Scientist: The target is a phosphonate transporter from Pseudomonadota, possibly one domain of it: MSDVERDALPFGIVGFPADTTVQVYNATEARLSGLDRASVMGVPFFEAVAQCMNNFMVAQRFEEEPEIDDIVPYVLTLRMRPTKVRLRLLASPETARRYVLIER

The starting antibody Fv, numbered sequentially along each chain, is: VH: EVQLQQSGAELVKPGASVKLSCKASGYKFEYAYMYWVKQRPGQGPEWIGEIFPYNGYTKFNEKFKSKATLTVDKSSSTAYIQLSSLTSEDSAVYYCSSDFHYEQDPGDGLYWGQGTTLTVSS VL: DVVMTQTPKFLLVSAGDRVTITCKASQSIDKDLAWYQQKPGQSPKLLIYYVSNRYTGVPDRFTGSGYGTDFTFTISAVQAEDLAVYFCQQLHSTPYTFGGGTKLEIK

In silico complex, binder last:
Amino acid sequence: MSDVERDALPFGIVGFPADTTVQVYNATEARLSGLDRASVMGVPFFEAVAQCMNNFMVAQRFEEEPEIDDIVPYVLTLRMRPTKVRLRLLASPETARRYVLIER
Amino acid sequence: EVQLQQSGAELVKPGASVKLSCKASGYKFEYAYMYWVKQRPGQGPEWIGEIFPYNGYTKFNEKFKSKATLTVDKSSSTAYIQLSSLTSEDSAVYYCSSDFHYEQDPGDGLYWGQGTTLTVSS
Amino acid sequence: DVVMTQTPKFLLVSAGDRVTITCKASQSIDKDLAWYQQKPGQSPKLLIYYVSNRYTGVPDRFTGSGYGTDFTFTISAVQAEDLAVYFCQQLHSTPYTFGGGTKLEIK
């Protein structure tokens, strides 16, 4: 899926390899999070971009589970915007890039 | 305990430049945006801009883009605002502010410095 | 820029009164609105974020509501310690503009 196609989706997409540095951050997530794509690309996702997910419920799962496809009800608190969301966590041992899909 | 400690009051002449500081402690300085706000007496605050210490990314209110320069020193956990070509309109209190959230409920994730008073007078 | 129009500019009330302050945005800001209290000689203190969420330690007499362009901040029973200037701020798009403020005095 191209950057243009990802930017057209109605939900946020964040993609990162094992070291969590942001490789994908679609236009929908940038608009809804209030964080410019340029400010977050290459930044550690859980430590610096989305600290509210840096815990056993989200970030630790990517460290411990080689394969994930799971929907997690969650509250994001980015930029003082506590928003109920559904997170879809995606990881596979067959692909280097992992994803967090964010449906508000 | 999170603290944003700002530098002391400044009295400067028109046309000069000044650099104000904001020293952070109690959190990972490089992982949170730092904001700067101007407030003149009897007026609402004005958002000047922001800097992300991790990579130096900045974004400005266009009104202040030629007036203010934002920098950080990660080694001292200190953010700076430099104001140039000072006029009496620049006399104000300047605040730094930072938000960060380690939990799902951010109930106490926003912090403000105590402010620095700048007086521009002949 | 989103212009935040805050009314009234001044309120003189008695202890126990209900206070209502409004902010109107020049375009929709969804729910990206905060309310601050600033006592004389102090920095702003966040009271309410995301329209209606109270910040840590904020008494429940402070409430907020609204969506889109019209927002309301209420103090249900004003206390003497509530003497301050109150501001809204939109956090939807940069620059994150503030309302002009409402000075609240208690008789």

Where does it sit?

Colleague: Mostly on loops. Heavy-chain CDR-H1 and CDR-H2 cover the target's Leu35 to Gln51, while CDR-H3 and the light chain meet its Thr77 to Pro82 stretch. All structures and binding effects here are computed estimates, not measurements.

Scientist: Is heavy-chain Tyr35Leu predicted to give a better binder?

Colleague: No, a comparable one, so it is not kept. The target's Arg79 loses hydrogen bonds from both this tyrosine and light-chain Tyr96, which suggests they are dispensable.

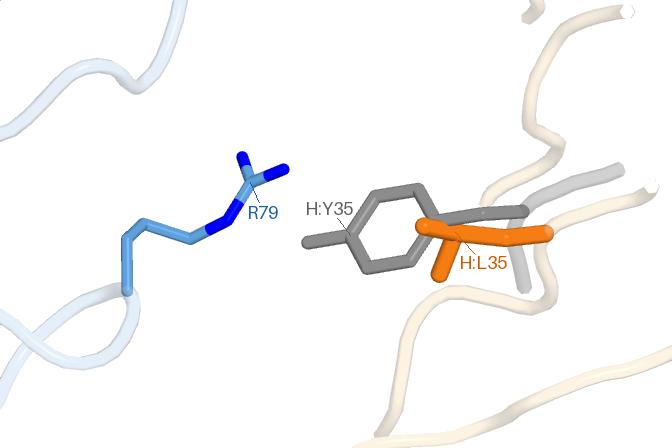
Heavy-chain Tyr35Leu beside target Arg79, with the old side chain gray, the new one orange and target residues blue. The close-ups each come from a single predicted structure, whose polar contacts are dashed; a bond that most other predictions lack is treated as absent in the text.

Scientist: Where does light-chain Asp32Asn fall: stronger, weaker or no change?

Colleague: No predicted change, so aspartate stays. This CDR-L1 residue trades a salt bridge with the target's Arg81 for a hydrogen bond and still lies against it. The charge seems optional.

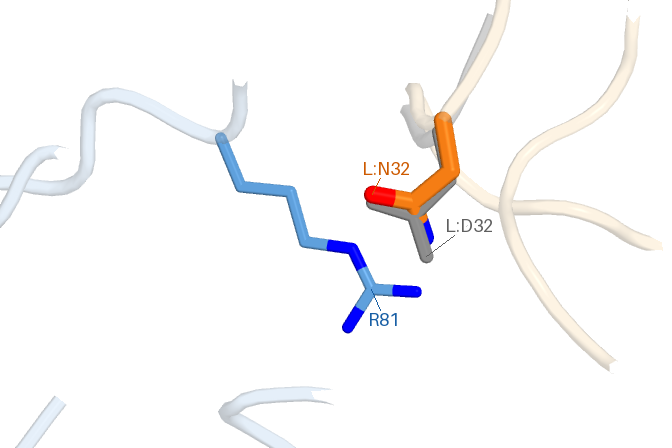
Light-chain Asp32Asn beside target Arg81.

Scientist: Evaluate heavy-chain Tyr33Trp: better, worse or equivalent?

Colleague: Predicted better, and now the best design so far. In CDR-H1, tyrosine touches the target's Leu35 and hydrogen-bonds to its Ser39; tryptophan rests against both. The broader ring probably outweighs losing that bond and the one from light-chain Tyr96 to target Arg79.

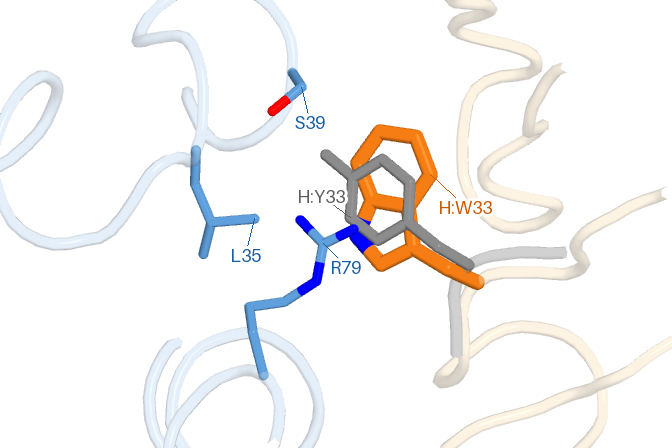
Heavy-chain Tyr33Trp with target Leu35, Ser39 and Arg79.

Scientist: Is the binder worse after heavy-chain Asp99Leu?

Colleague: No, it is predicted to bind better, and leucine is carried forward. Aspartate in CDR-H3 only grazes the target's Arg79 and Met80, whereas leucine nestles against both, and light-chain Leu46 also reaches that methionine. A nonpolar group plausibly suits methionine and the hydrocarbon stem of arginine.

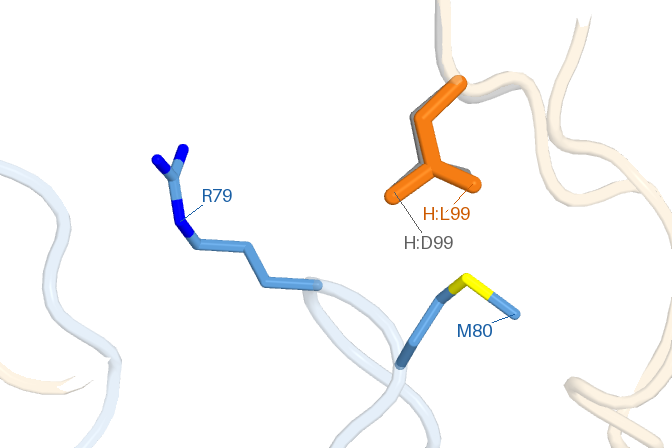
Heavy-chain Asp99Leu with target Arg79 and Met80.

Scientist: Should heavy-chain Leu110Ile strengthen or weaken binding?

Colleague: Neither; predicted binding holds steady, and leucine stays. Isoleucine makes fuller contact with the target's Met80, but light-chain Tyr55 loses its own, so the changes may cancel.

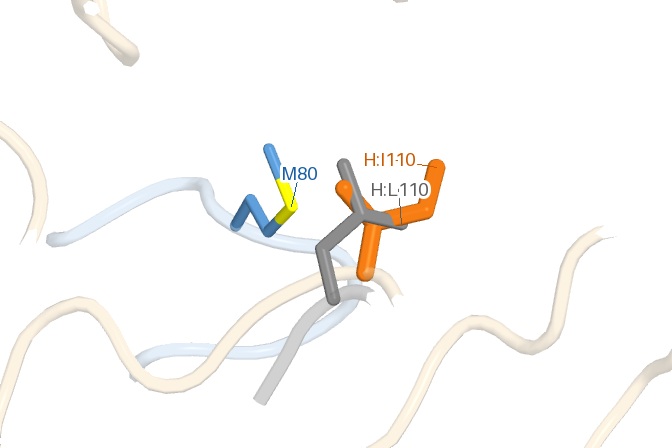
Heavy-chain Leu110Ile beside target Met80.

Scientist: Is the binder improved by heavy-chain Asp108Glu?

Colleague: It appears not; the prediction is about the same, and the substitution is set aside. Neither acid holds a stable contact with the target in this version of CDR-H3.

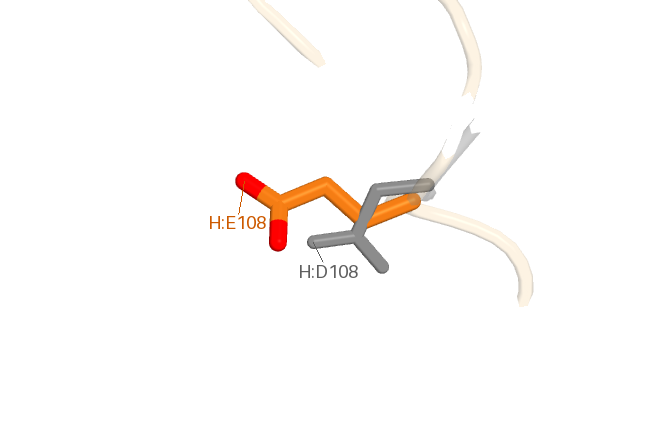
Heavy-chain Asp108Glu, with no target residue near enough to draw.

Scientist: Is heavy-chain Trp33Tyr/Tyr35Met/Leu99Ile with light-chain Asn53Gly predicted to be better?

Colleague: No, predicted worse, so all are dropped. Heavy-chain Ile99 keeps leucine's contacts, while heavy-chain Met35 and light-chain Gly53 give up only glancing ones. Reversing the helpful tryptophan is a likely cause, though this step cannot isolate it.

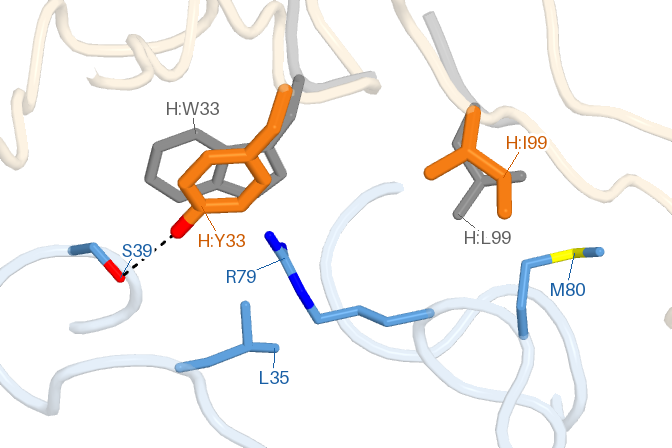
Heavy-chain Trp33Tyr/Leu99Ile with target Leu35, Ser39, Arg79 and Met80.

Scientist: Stronger, weaker or no change for heavy-chain Tyr57Asn/Pro106Leu with light-chain Asp32Trp?

Colleague: Far weaker in the prediction, and discarded. Heavy-chain Tyr57 in CDR-H2 hydrogen-bonds to the target's Asp36 and covers its Ala38 and Ser39; asparagine does neither. Heavy-chain residue 106 moves from target Thr77 to Tyr74, and the light-chain tryptophan replaces the salt bridge to target Arg81 with packing. The whole binder shifts, so blame is hard to assign.

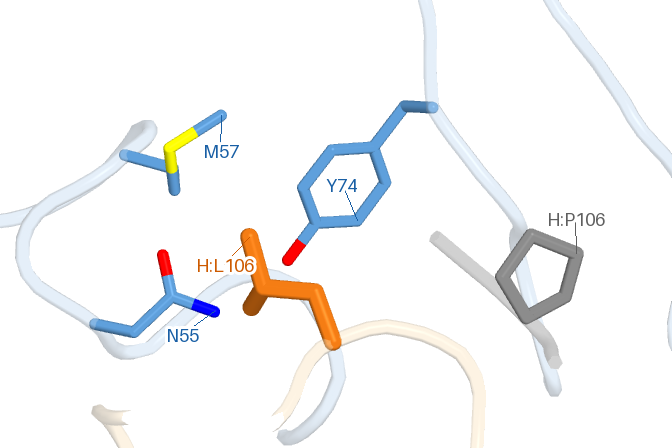
Heavy-chain Pro106Leu with target Asn55, Met57 and Tyr74, the old binder overlaid on the new pose.

Scientist: How does heavy-chain His101Tyr/Tyr102Ser/Asp108Glu rate: better, worse or equivalent?

Colleague: Better, by prediction, and it becomes the best design so far. Within CDR-H3, Tyr101 keeps histidine's backbone hydrogen bond to target Gln51 and adds packing against Gln51 and Cys52. Ser102 sheds a marginal contact, and Glu108 now hydrogen-bonds to the backbone of target Arg79 and Met80. That glutamate made no difference alone, so any benefit from it seems to depend on the surrounding loop.

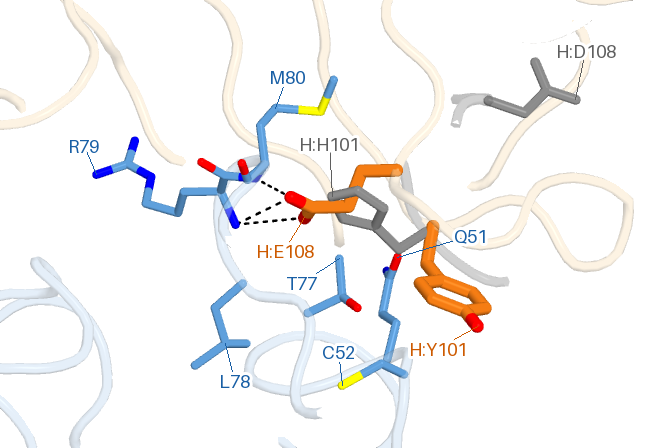
Heavy-chain His101Tyr/Asp108Glu with target Gln51, Cys52 and Thr77 through Met80.

Scientist: Does light-chain His92Ser leave a worse binder?

Colleague: No, it is expected to bind about the same, and histidine stays. A backbone hydrogen bond from this CDR-L3 position to target Arg81 fades to a slight touch, apparently at little cost.

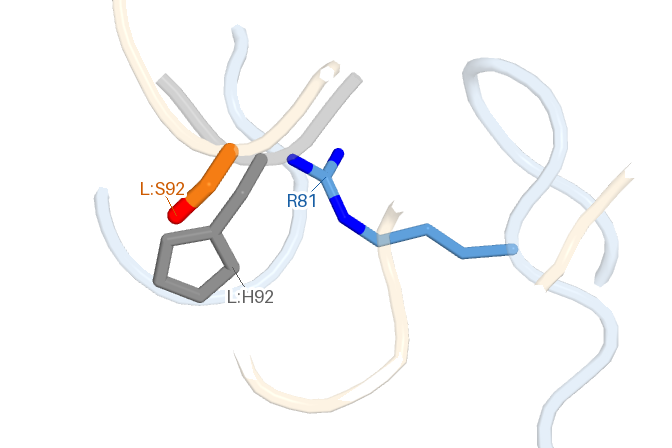
Light-chain His92Ser beside target Arg81.

Scientist: Does heavy-chain Tyr35Leu/Glu103Gln/Pro106Gly with light-chain Asp32Asn strengthen or weaken predicted binding?

Colleague: It is predicted to strengthen it, and all are carried forward. Heavy-chain Gln103 bonds to the backbone of target Gln51, where glutamate had no lasting contact, and Gly106 gives up a faint touch on target Thr77. The other substitutions again remove the hydrogen bond to target Arg79 and the salt bridge to Arg81. They were neutral alone, which hints at CDR-H3 without proving it. The gain comes despite heavy-chain Lys59 leaving target Asp36 for the like-charged Arg79.

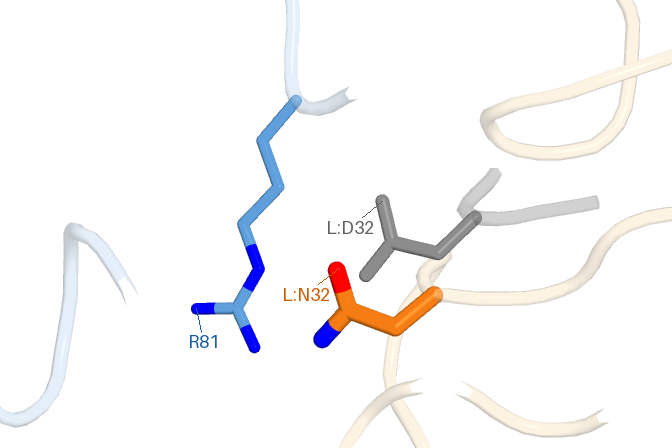
Light-chain Asp32Asn beside target Arg81.

Scientist: Does heavy-chain Asn55His/Tyr57Arg/Gly109Asn with light-chain Tyr55Met improve the binder?

Colleague: It appears not; predicted binding is far worse, and none is kept. Heavy-chain His55 preserves the bond to the backbone of target Ser39, but Arg57 loses tyrosine's hold on target Asp36. Heavy-chain residue 109 and light-chain residue 55 both let go of target Met80. Both steps replacing heavy-chain Tyr57 fare badly, which implicates it, although neither tests it alone.

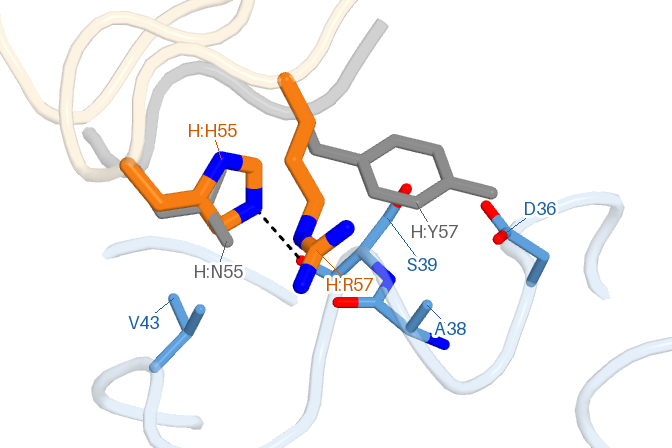
Heavy-chain Tyr57Arg/Asn55His with target Asp36, Ala38, Ser39 and Val43.

Scientist: Is heavy-chain Tyr31Arg predicted to bind better?

Colleague: No, comparably, so tyrosine remains. Arginine keeps this CDR-H1 position's packing on target Glu47 and Ala48 and its backbone bond to Gln51. It adds a salt bridge to Glu47, but competition from water may offset that.

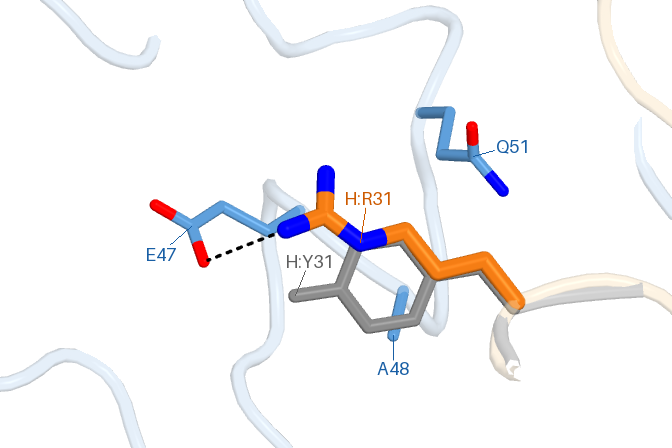
Heavy-chain Tyr31Arg with target Glu47, Ala48 and Gln51.

Scientist: And light-chain Asn32Tyr: stronger, weaker or no change?

Colleague: No change is predicted, and asparagine stays. The ring lies against target Arg81 without asparagine's hydrogen bond, so simple contact may be enough here.

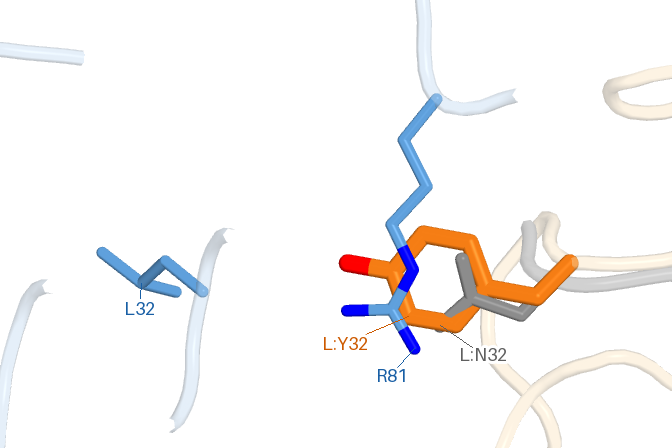
Light-chain Asn32Tyr with target Leu32 and Arg81.

Scientist: Is heavy-chain Glu50Asp better, worse or equivalent?

Colleague: Predicted worse, so glutamate is retained. Both acids form a salt bridge from CDR-H2 to target Arg79, so the contacts don't clearly explain it. The shorter reach may disturb that loop, since heavy-chain Glu108 also loses contact with target Leu78.

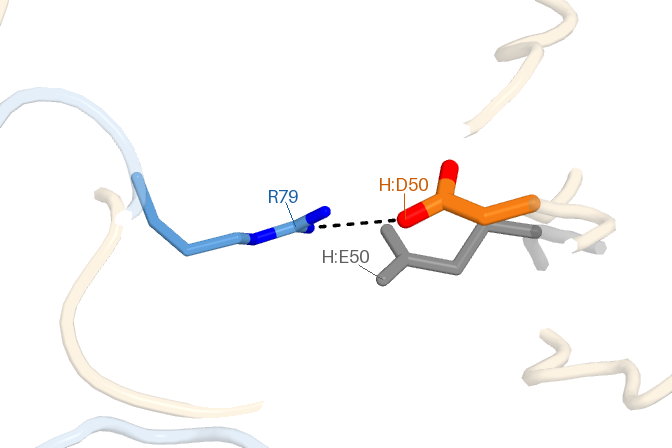
Heavy-chain Glu50Asp beside target Arg79.

Scientist: Which design is best overall?

Colleague: The one carrying heavy-chain Tyr33Trp/Tyr35Leu/Asp99Leu/His101Tyr/Tyr102Ser/Glu103Gln/Pro106Gly/Asp108Glu and light-chain Asp32Asn. It is predicted to bind far better than the start, with a confidently modelled interface. Its sequence is: VH: EVQLQQSGAELVKPGASVKLSCKASGYKFEYAWMLWVKQRPGQGPEWIGEIFPYNGYTKFNEKFKSKATLTVDKSSSTAYIQLSSLTSEDSAVYYCSSLFYSQQDGGEGLYWGQGTTLTVSS VL: DVVMTQTPKFLLVSAGDRVTITCKASQSIDKNLAWYQQKPGQSPKLLIYYVSNRYTGVPDRFTGSGYGTDFTFTISAVQAEDLAVYFCQQLHSTPYTFGGGTKLEIK

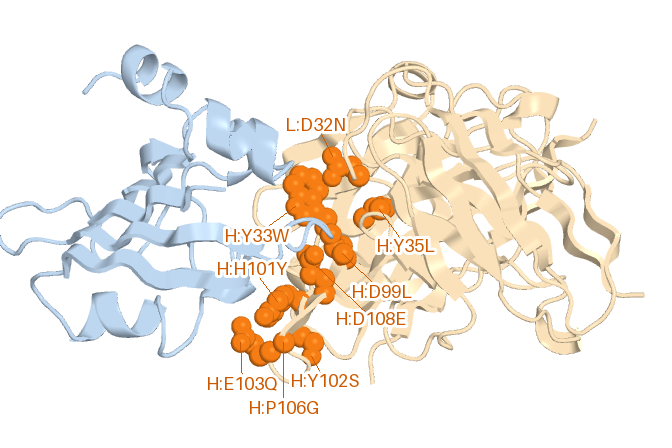
The final complex, with the target pale blue, the binder pale orange and side chains that differ from the start as orange spheres.

Scientist: So what does this target want from a binder?

Colleague: The predictions favor close packing around a well-placed salt bridge. On the heavy chain, that means a broad aromatic at 33 against target Leu35 and Ser39, leucine at 99 against target Arg79 and Met80, and glutamate at 50 pairing with that arginine. With less certainty, they favor heavy-chain Tyr57 over target Asp36, and the combination of heavy-chain Tyr101 and Gln103 at target Gln51 with Glu108 along the backbone of target Arg79 and Met80.

Light-chain tyrosines 49, 50 and 55 cover the target's Met80 to Pro82. Heavy-chain 31 and 35 and light-chain 32 and 92 tolerate some variety, and salt bridges to target Glu47 or Arg81 bring no predicted advantage. The predictions argue against shortening heavy-chain Glu50, putting aspartate at heavy-chain 99, and probably against giving up the heavy-chain rings at 33 and 57.